# Side-chain swaps in a nanobody against a DtxR-type protein

The target is an HTH dtxR-type domain-containing protein from Bacillota. Its binding site is a mostly helical surface that mixes hydrophobic and charged side chains, with a few loop residues alongside.

Target sequence: MSESLEMYLKVIYTLTEQEERVHAIDIAKYMHISKPSVSKALAILKKEELVTSVEGRIELTTQGTKKAQQILSKYESIKEFLKQTLQLEEQDACINACRMEHIITDTCHQKIEEYLKEQKHD

Starting nanobody sequence: EVKLVESGGGLVQPGGSLRLSCAASGSTKIPYVFGWYRQTPGKQRDLVADIGFYGFINYGDSVKGRFTISRDNTKNTVYLQMNSLKPEDTAVYYCYGWYPSSGDYWGQGTQVTVSS

Co-folded model of the target and the binder:
Amino acid sequence: MSESLEMYLKVIYTLTEQEERVHAIDIAKYMHISKPSVSKALAILKKEELVTSVEGRIELTTQGTKKAQQILSKYESIKEFLKQTLQLEEQDACINACRMEHIITDTCHQKIEEYLKEQKHD
Amino acid sequence: EVKLVESGGGLVQPGGSLRLSCAASGSTKIPYVFGWYRQTPGKQRDLVADIGFYGFINYGDSVKGRFTISRDNTKNTVYLQMNSLKPEDTAVYYCYGWYPSSGDYWGQGTQVTVSS
């Protein structure tokens, strides 16, 4: 899945978690992009069975929700790692974690999680 | 009823700094888009900066590199750190908040004046 599409899944998850009436224009407003661009991305996500819509209201499928949660979990791990190891301020850690979540290998992510586990004690 | 309350405006010399704060009340959730616009007399409100979740931050071209937006989710508050202020930054600064279901919210505005 492309980096751009993963960003859309995160945004949809964030907006729809506690809001029932989310439409393409709301996604466009949040991301500061054109509504046609959002519509194009939504068409791809619908074909992938990650998103559905009913009368324009956008919702994640079970599969889409699971994928979005995986992306967010990876984001949180990377953010925590950057803060602990590099002492980055919250916003800088957020920006870098958001960029890194799409490009790091599964092995790299696993090593990050192992590092965090060792530091926190169960 | 979401209410946005700004603070931190005032008079400052060119090259100086100010920090604006805006607290959101009337909702248990911080706005999905939270930020600042500014307006000079006779002109439209222009985006200064806004911030969402997960690193979604936008700045107006004229303030990028000089202004920094941040948020504190536990206090439902957004901040604007304004450095290297110029006379053209003189304006009324409005806090802005947005929720998908209820739309746009605006503060009353706070005056920032940059003058020697």

Numbering runs sequentially along each chain, without an antibody scheme. Initially, all three of the binder's CDR loops meet target Tyr30, while CDR1 and CDR3 also reach target Glu19. Every structure and outcome here is a computed prediction, not a laboratory measurement. Each candidate is made from, and compared with, the best design so far, called the parent sequence.

## F34M, F53I, Y54F and F56N

Binder Phe34 makes no steady contact. Phe53 meets target Thr14 and Tyr30, Tyr54 meets target Lys10, Thr14, Leu72 and Tyr75, and Phe56 covers target Met7, Val11, Tyr30 and Met31. Do these swaps improve predicted binding?

No, they make it far worse. Ile53 and Phe54 keep their predecessors' contacts, while Asn56 hydrogen-bonds to target Tyr30 but leaves the other three partners. Lost hydrophobic packing is a plausible cause, although no swap is isolated.

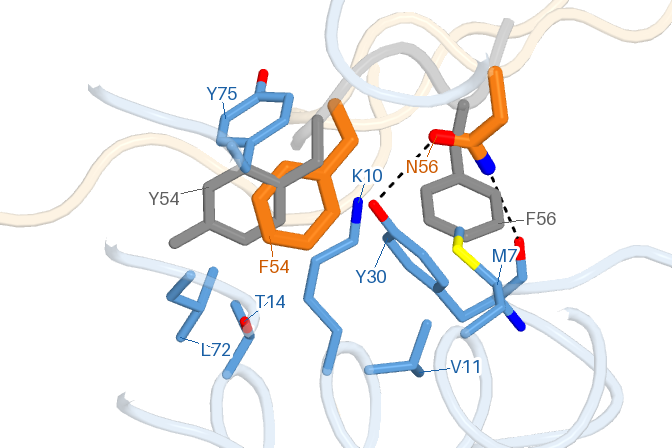
Y54F and F56N near target Met7, Val11, Tyr30 and Tyr75, with old side chains gray, new ones orange and target residues blue. In every panel, a dashed line is a polar contact in that particular model; only those that persist from model to model count as bonds in the text.

## Y32H and I57D

Binder Tyr32 lies against target Thr14, Leu15 and Tyr30 and hydrogen-bonds to Glu19. Ile57 grazes target Gln91. What consequence do these swaps have for binding?

Predicted binding becomes much weaker, with no reliable placement of the binder. A smaller ring at 32 or a new charge at 57 could be responsible.

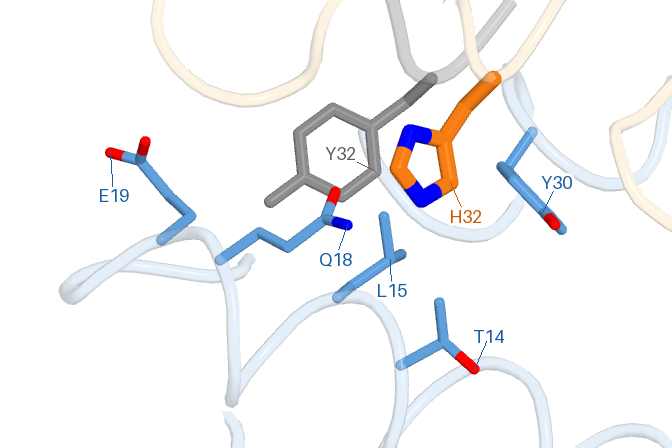
Y32H beside target Thr14, Leu15, Glu19 and Tyr30.

## N58K

Binder Asn58, in CDR2, rests against target His32. A quick question: does lysine make the binder bind better?

Yes, predicted binding goes up, and N58K is carried forward. Lys58 still touches target His32. Elsewhere, binder Lys29 gains a salt bridge to target Glu20, and Tyr32 shifts toward target Glu17 and Glu20. Added positive charge may suit this acidic target, but the local contact does not explain the gain.

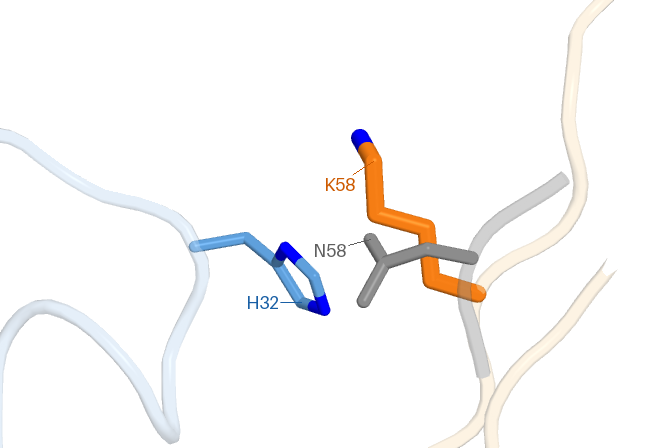
N58K beside target His32.

## Y32S, G52A, F53V and G55S

Binder Tyr32 now contacts target Leu15, Glu17 and Glu20, and Phe53 meets target Thr14 and Tyr30. Gly52 skims target Tyr30, and Gly55 the surface around target Cys94. What happens to affinity with these swaps?

Predicted affinity falls sharply. Ser32 hydrogen-bonds to target Gln18 and Ala52 touches target Tyr30, but Val53 loses target Thr14, and neighboring Tyr54 loses target Lys10. Removing two aromatic rings may cost more packing than the small replacements recover.

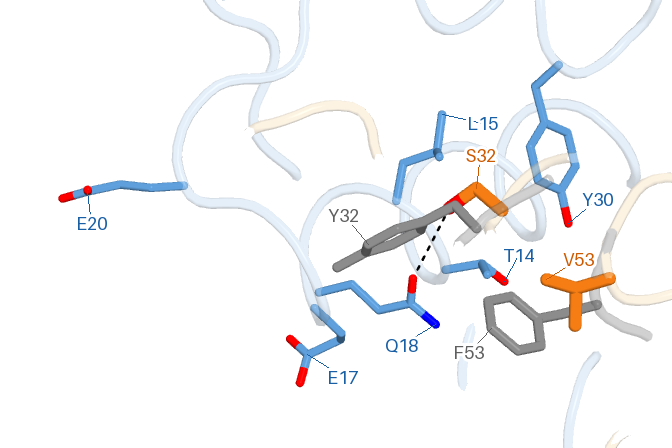
Y32S and F53V near target Thr14, Gln18 and Tyr30.

## P100V

Binder Pro100, in CDR3, sits against target Glu20. Would the valine candidate be preferred over the parent sequence?

No, the parent is predicted to bind better. Val100 touches target Glu19 and Asp26, and binder Lys29 and Tyr32 switch from target Glu20 to Glu19. Proline restricts the backbone, so it may help hold the loops in place in this particular sequence.

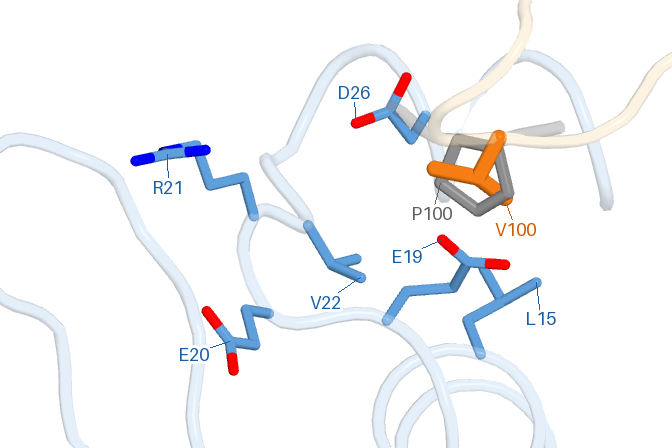
P100V near target Glu19, Glu20 and Asp26.

## Y32N and F53I

Binder Tyr32 reaches target Leu15, Glu17 and Glu20, while Phe53 touches target Thr14 and bonds through its backbone to Tyr30. Is this candidate a worse binder than the parent sequence?

Yes, it is predicted to bind far worse, and no dependable complex emerges. Losing both rings may leave too little packing in this background.

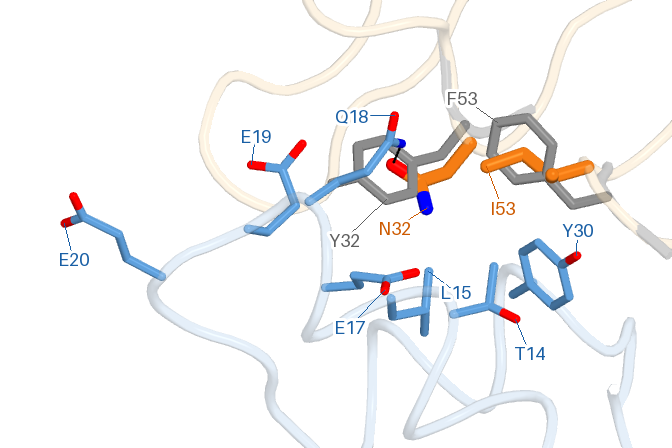
Y32N and F53I near target Thr14, Leu15, Glu20 and Tyr30.

## P100V and S101G

Binder Pro100 leans on target Glu20, to which Ser101 hydrogen-bonds through both backbone and side chain. Does this pair improve predicted binding?

No, it makes it far worse, leaving the binder's position uncertain. The drop exceeds that of P100V alone, suggesting that the serine's hydroxyl, or its lower flexibility than glycine, matters here.

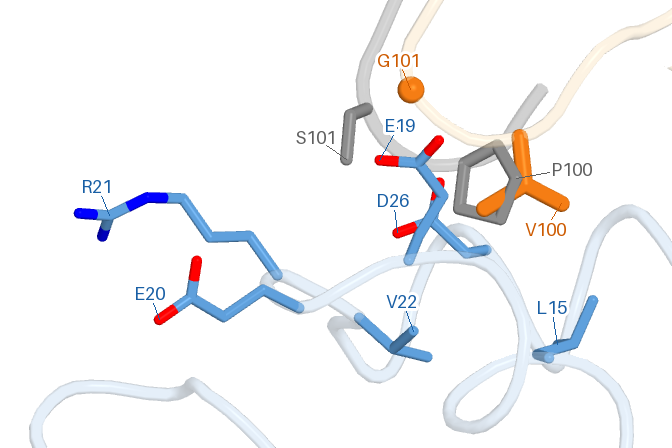
P100V and S101G near target Glu19, Glu20 and Arg21.

## Y54L

Binder Tyr54 spans target Lys10, Thr14, Leu72 and Tyr75, with a backbone hydrogen bond to that lysine. What consequence does leucine have for binding?

Modelled binding becomes much weaker, without a trustworthy pose. With its present neighbors, the shorter leucine may be unable to bridge the two helices that the ring touches.

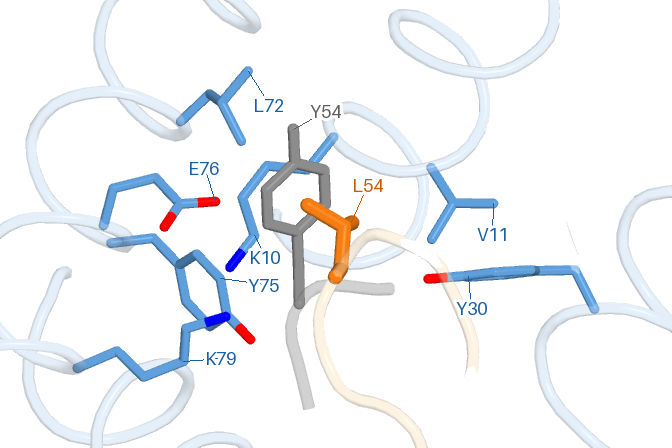
Y54L near target Lys10, Leu72 and Tyr75.

## W98Q

Binder Trp98, in CDR3, covers target Leu15, Asp26, Lys29 and Tyr30. Does glutamine make the binder bind better?

No, it is predicted to bind far worse, and its placement is unresolved. A flexible, polar amide probably cannot replace the broad packing surface of an indole.

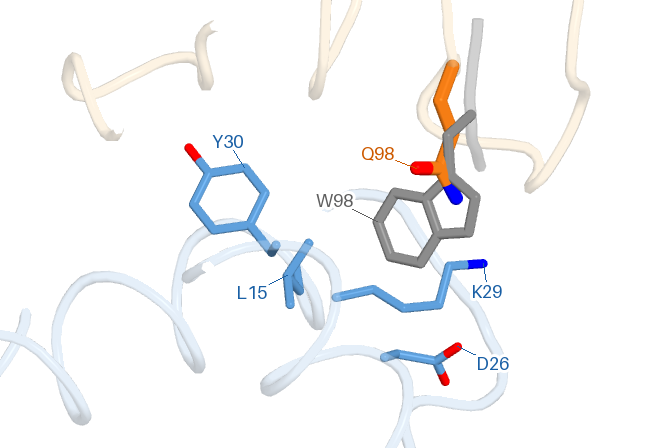
W98Q beside target Leu15, Asp26, Lys29 and Tyr30.

## V33Y and D50I

Binder Val33 touches target Tyr30, and Asp50 hydrogen-bonds to target His32. What happens to affinity when both are swapped?

Computed affinity falls steeply, with no convincing bound arrangement. Tyrosine may crowd position 33, and isoleucine's side chain cannot hydrogen-bond, but the two effects cannot be separated.

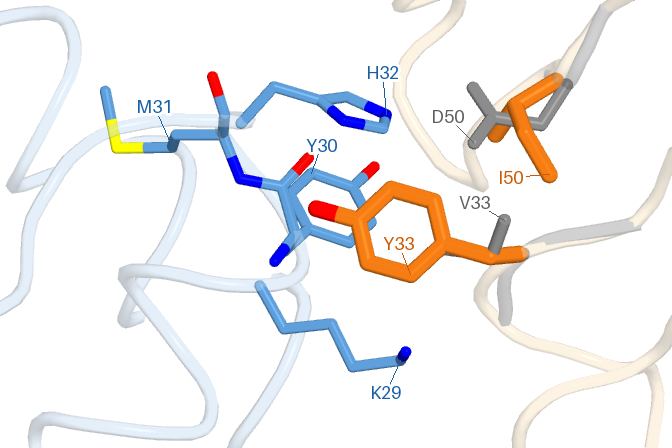
V33Y and D50I, laid onto the parent's pose, near target Tyr30 and His32.

## K29H, Y32W, K58H and P100V

Binder Lys29 forms a salt bridge with target Glu20, which binder Tyr32 and Pro100 also touch. Lys58 meets target His32. Would this candidate be preferred over the parent sequence?

No, the parent is expected to bind far better, and the candidate has no reliable pose. Trading two lysines for mostly neutral histidines may weaken electrostatic attraction, though the other swaps could also contribute.

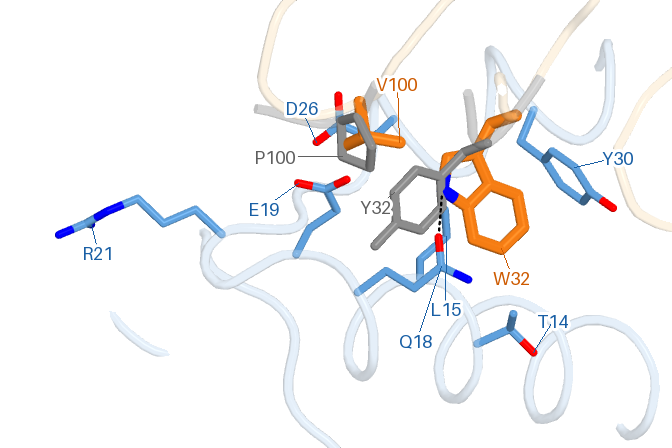
Y32W and P100V near target Leu15, Glu19, Asp26 and Tyr30.

## V33L, F53I, Y54L and P100V

Binder Val33 and Phe53 both contact target Tyr30, Tyr54 stretches from target Lys10 to Tyr75, and Pro100 touches target Glu20. Is the binder worse after these swaps?

No, it is predicted to bind better, and all four enter the parent sequence. Leu33 adds target Lys29, Ile53 nestles against target Tyr30, and Val100 keeps target Glu20. Leu54 touches target Lys10, Val11 and Thr14, while its backbone hydrogen-bonds to target Tyr30 and Tyr75.

Y54L and P100V each hurt alone, so their effects depend on context. Perhaps the aliphatic side chains fit together in a way that single swaps cannot achieve.

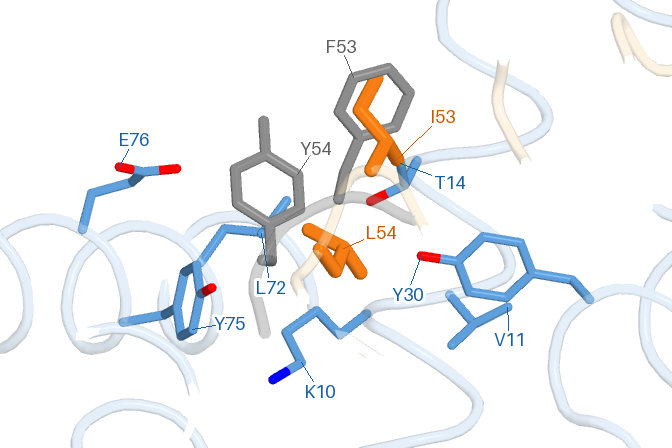
Y54L and F53I near target Val11, Thr14, Tyr30 and Tyr75.

## K29E, G52Y, L54T and V100I

Binder Lys29 and Val100 contact target Glu20, Gly52 brushes target Tyr30, and Leu54 covers target Lys10, Val11 and Thr14. Do these swaps improve predicted binding?

No, they make it far worse, and the complex becomes uncertain. Plausible causes include repulsion between binder Glu29 and the target's glutamates, crowding at 52 and reduced hydrophobic surface at 54.

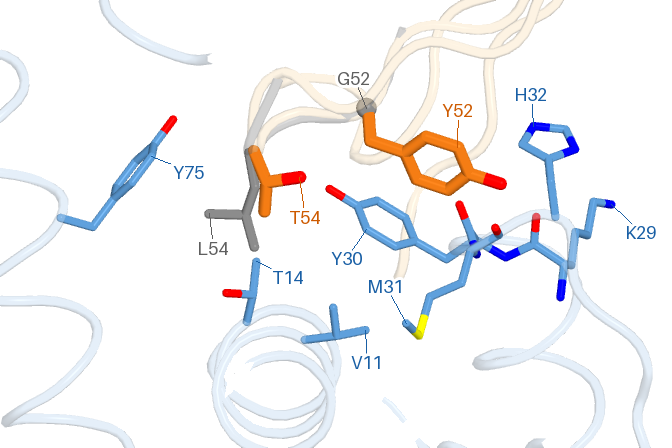
L54T and G52Y, laid onto the parent's pose, near target Val11, Thr14 and Tyr30.

## Y32M, G52A, G55K and F56Y

Binder Tyr32 touches target Leu15 and Glu20, both glycines make only glancing contact, and Phe56 covers target Met7, Val11 and Tyr30. What consequence do these swaps have?

Predicted binding becomes much weaker. All four replacements find partners: Met32 adds target Gln18 and Tyr30, Ala52 meets target Tyr30, Lys55 meets target Cys94, and Tyr56 hydrogen-bonds to target Lys10. However, Ile53 loses its backbone bond to target Tyr30, so replacing the glycines may distort CDR2.

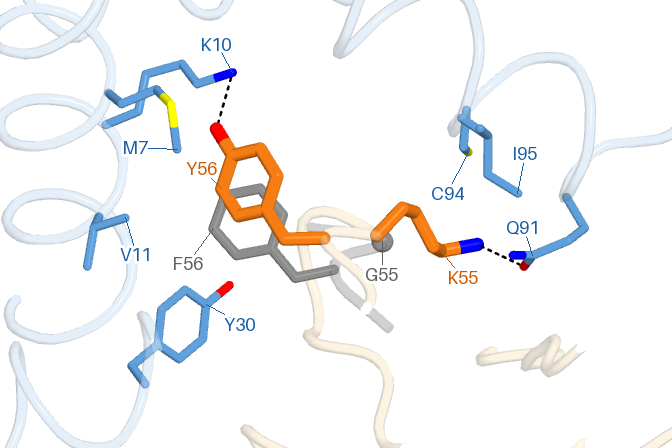
F56Y and G55K near target Met7, Lys10 and Cys94.

## I53M and K58Q

Binder Ile53 lies against target Tyr30, and Lys58 against target His32. Does this pair make the binder bind better?

No, it is predicted to bind worse. Met53 keeps the backbone bond to target Tyr30 but loses the packing, and Leu54 loses its bond to target Tyr75. Gln58 still touches target His32. A looser fit or the missing charge could explain the decline.

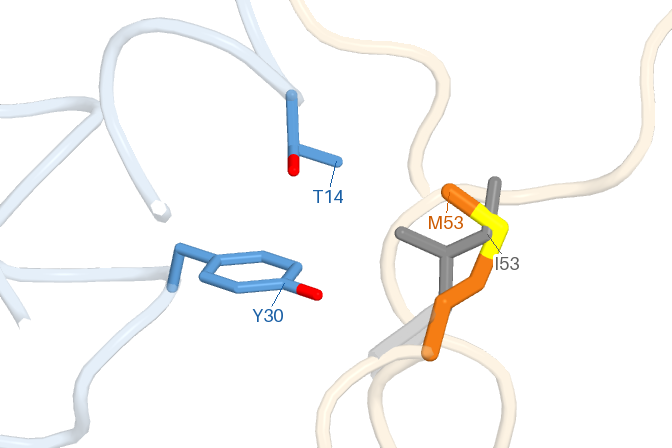
I53M beside target Thr14 and Tyr30.

## D50T, I53L, F56S and Y99N

Binder Asp50 bonds to target His32, Ile53 meets target Tyr30, Phe56 covers target Met7, Val11 and Tyr30, and Tyr99 grazes target Glu20. What happens to affinity with these swaps?

Predicted affinity falls. Thr50 and Leu53 preserve their positions' hydrogen bonds, but Ser56 hardly reaches target Tyr30, and Asn99 only skims target Glu19. Losing the ring at 56 is a likely contributor.

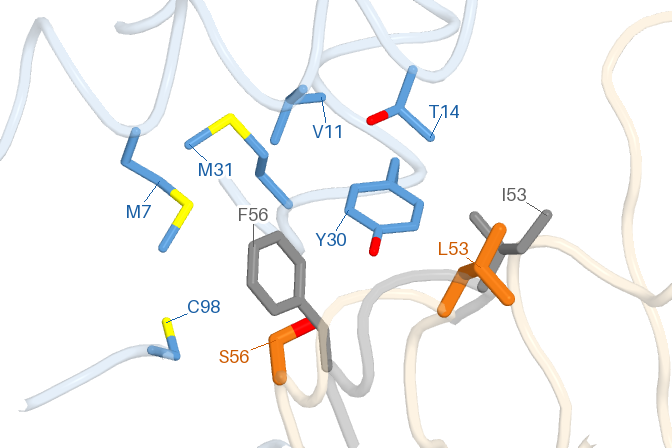
F56S and I53L near target Met7, Val11, Thr14 and Tyr30.

## Y32N and Y99L

Binder Tyr32 rests on target Leu15 and Glu20, while Tyr99 just brushes that glutamate. Would this candidate be preferred over the parent sequence?

Yes, it is predicted to bind better, and both swaps are kept. The pose shifts. Asn32 hydrogen-bonds to target Gln18 and Glu19 and touches target Leu15 and Tyr30, while Leu99 lies against target Glu19. Binder Lys29 moves its salt bridge to target Glu19, and binder Ile30 bonds through its backbone to target Gln18.

A compact amide may let this polar network form. Y32N fared badly alongside F53I in an earlier parent, however, so the credit belongs to the pair in this setting.

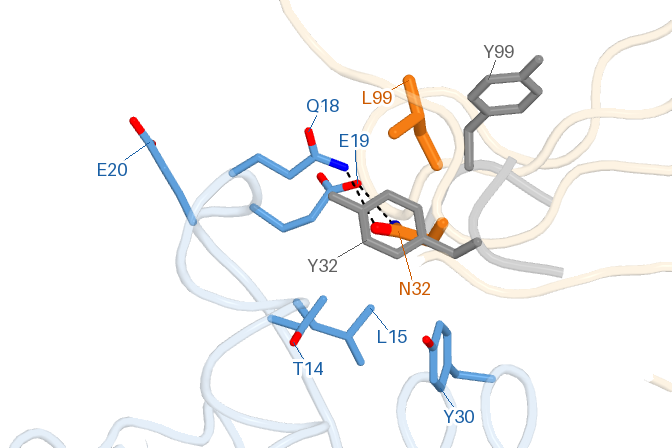
Y32N and Y99L near target Leu15, Gln18, Glu19 and Tyr30.

## I51G, G52K, F56Y and D104Y

Binder Ile51 and Gly52 lightly touch target Glu90 and Tyr30, respectively. Phe56 now sits among target Met7, Tyr75, Cys94 and Cys98, and Asp104 pairs with target Lys29. Is this candidate a worse binder than the parent sequence?

Yes, it is expected to bind worse. Lys52 bonds to the backbone of target Tyr30 and Met31, but Tyr56 has no steady contact, Tyr104 loses the salt bridge, and binder Asn32 loses both hydrogen bonds. These losses probably outweigh the gains.

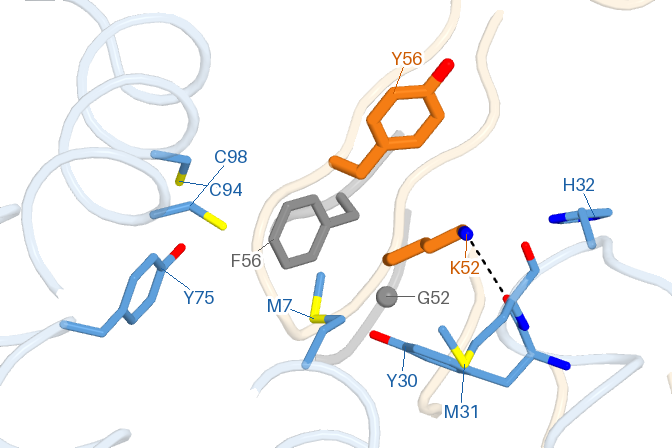
F56Y and G52K near target Met7, Tyr30, Met31 and Tyr75.

## I57Y

Binder Ile57, in CDR2, touches target Gln91. Does tyrosine improve predicted binding?

No, it is roughly neutral, and the parent sequence stays. Tyr57 adds target Ile95 and binder Tyr59 bonds to target Gln91, while Leu54 trades packing with target Val11 and Tyr75 for Thr14. The gains and losses may cancel.

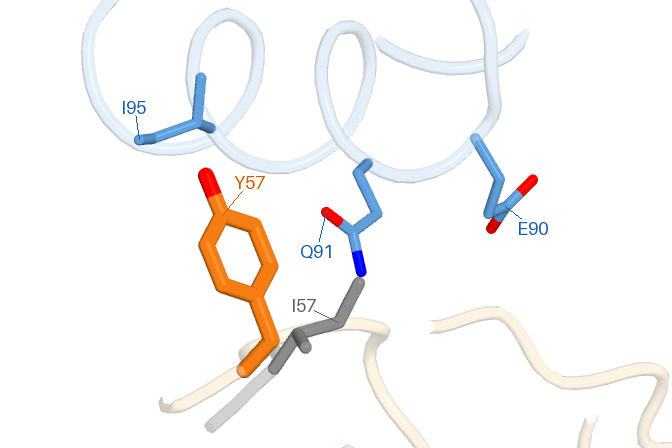
I57Y beside target Glu90, Gln91 and Ile95.

## The best design and what the target favors

The best design carries Y32N, V33L, F53I, Y54L, N58K, Y99L and P100V. It is predicted to bind far better than the start, with a confidently modelled interface.

Final sequence: EVKLVESGGGLVQPGGSLRLSCAASGSTKIPNLFGWYRQTPGKQRDLVADIGILGFIKYGDSVKGRFTISRDNTKNTVYLQMNSLKPEDTAVYYCYGWLVSSGDYWGQGTQVTVSS

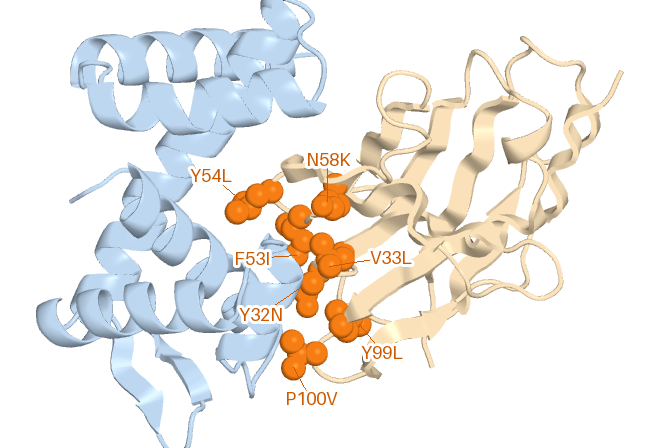
The final complex, with the target pale blue, the binder pale orange and side chains that differ from the start as orange spheres.

The predictions favor a hydrophobic center. Binder Leu33 and Trp98 cover target Lys29 and Tyr30, Ile53 and Leu54 combine aliphatic packing with backbone bonds to target Tyr30, and Phe56 supplies a nonpolar ring near target Met7 and Tyr75.

Around that center, they favor matched polar groups. Binder Lys29, Asn32 and Ser101 engage target Gln18 or Glu19, with Leu99 and Val100 packed alongside. Binder Asp50 and Lys58 meet target His32, and binder Asp104 pairs with target Lys29.

They disfavor glutamine at binder position 98 and glycine at 101. Candidates that make position 56 polar, enlarge Gly52 or Gly55, or remove the positive charge at binder positions 29 or 58 also lose ground, although that evidence comes from combined swaps. Finally, the predictions favor choosing positions 32, 53, 54 and 100 together with their neighbors, since the same side chain can appear in both a weaker and a stronger modelled interface.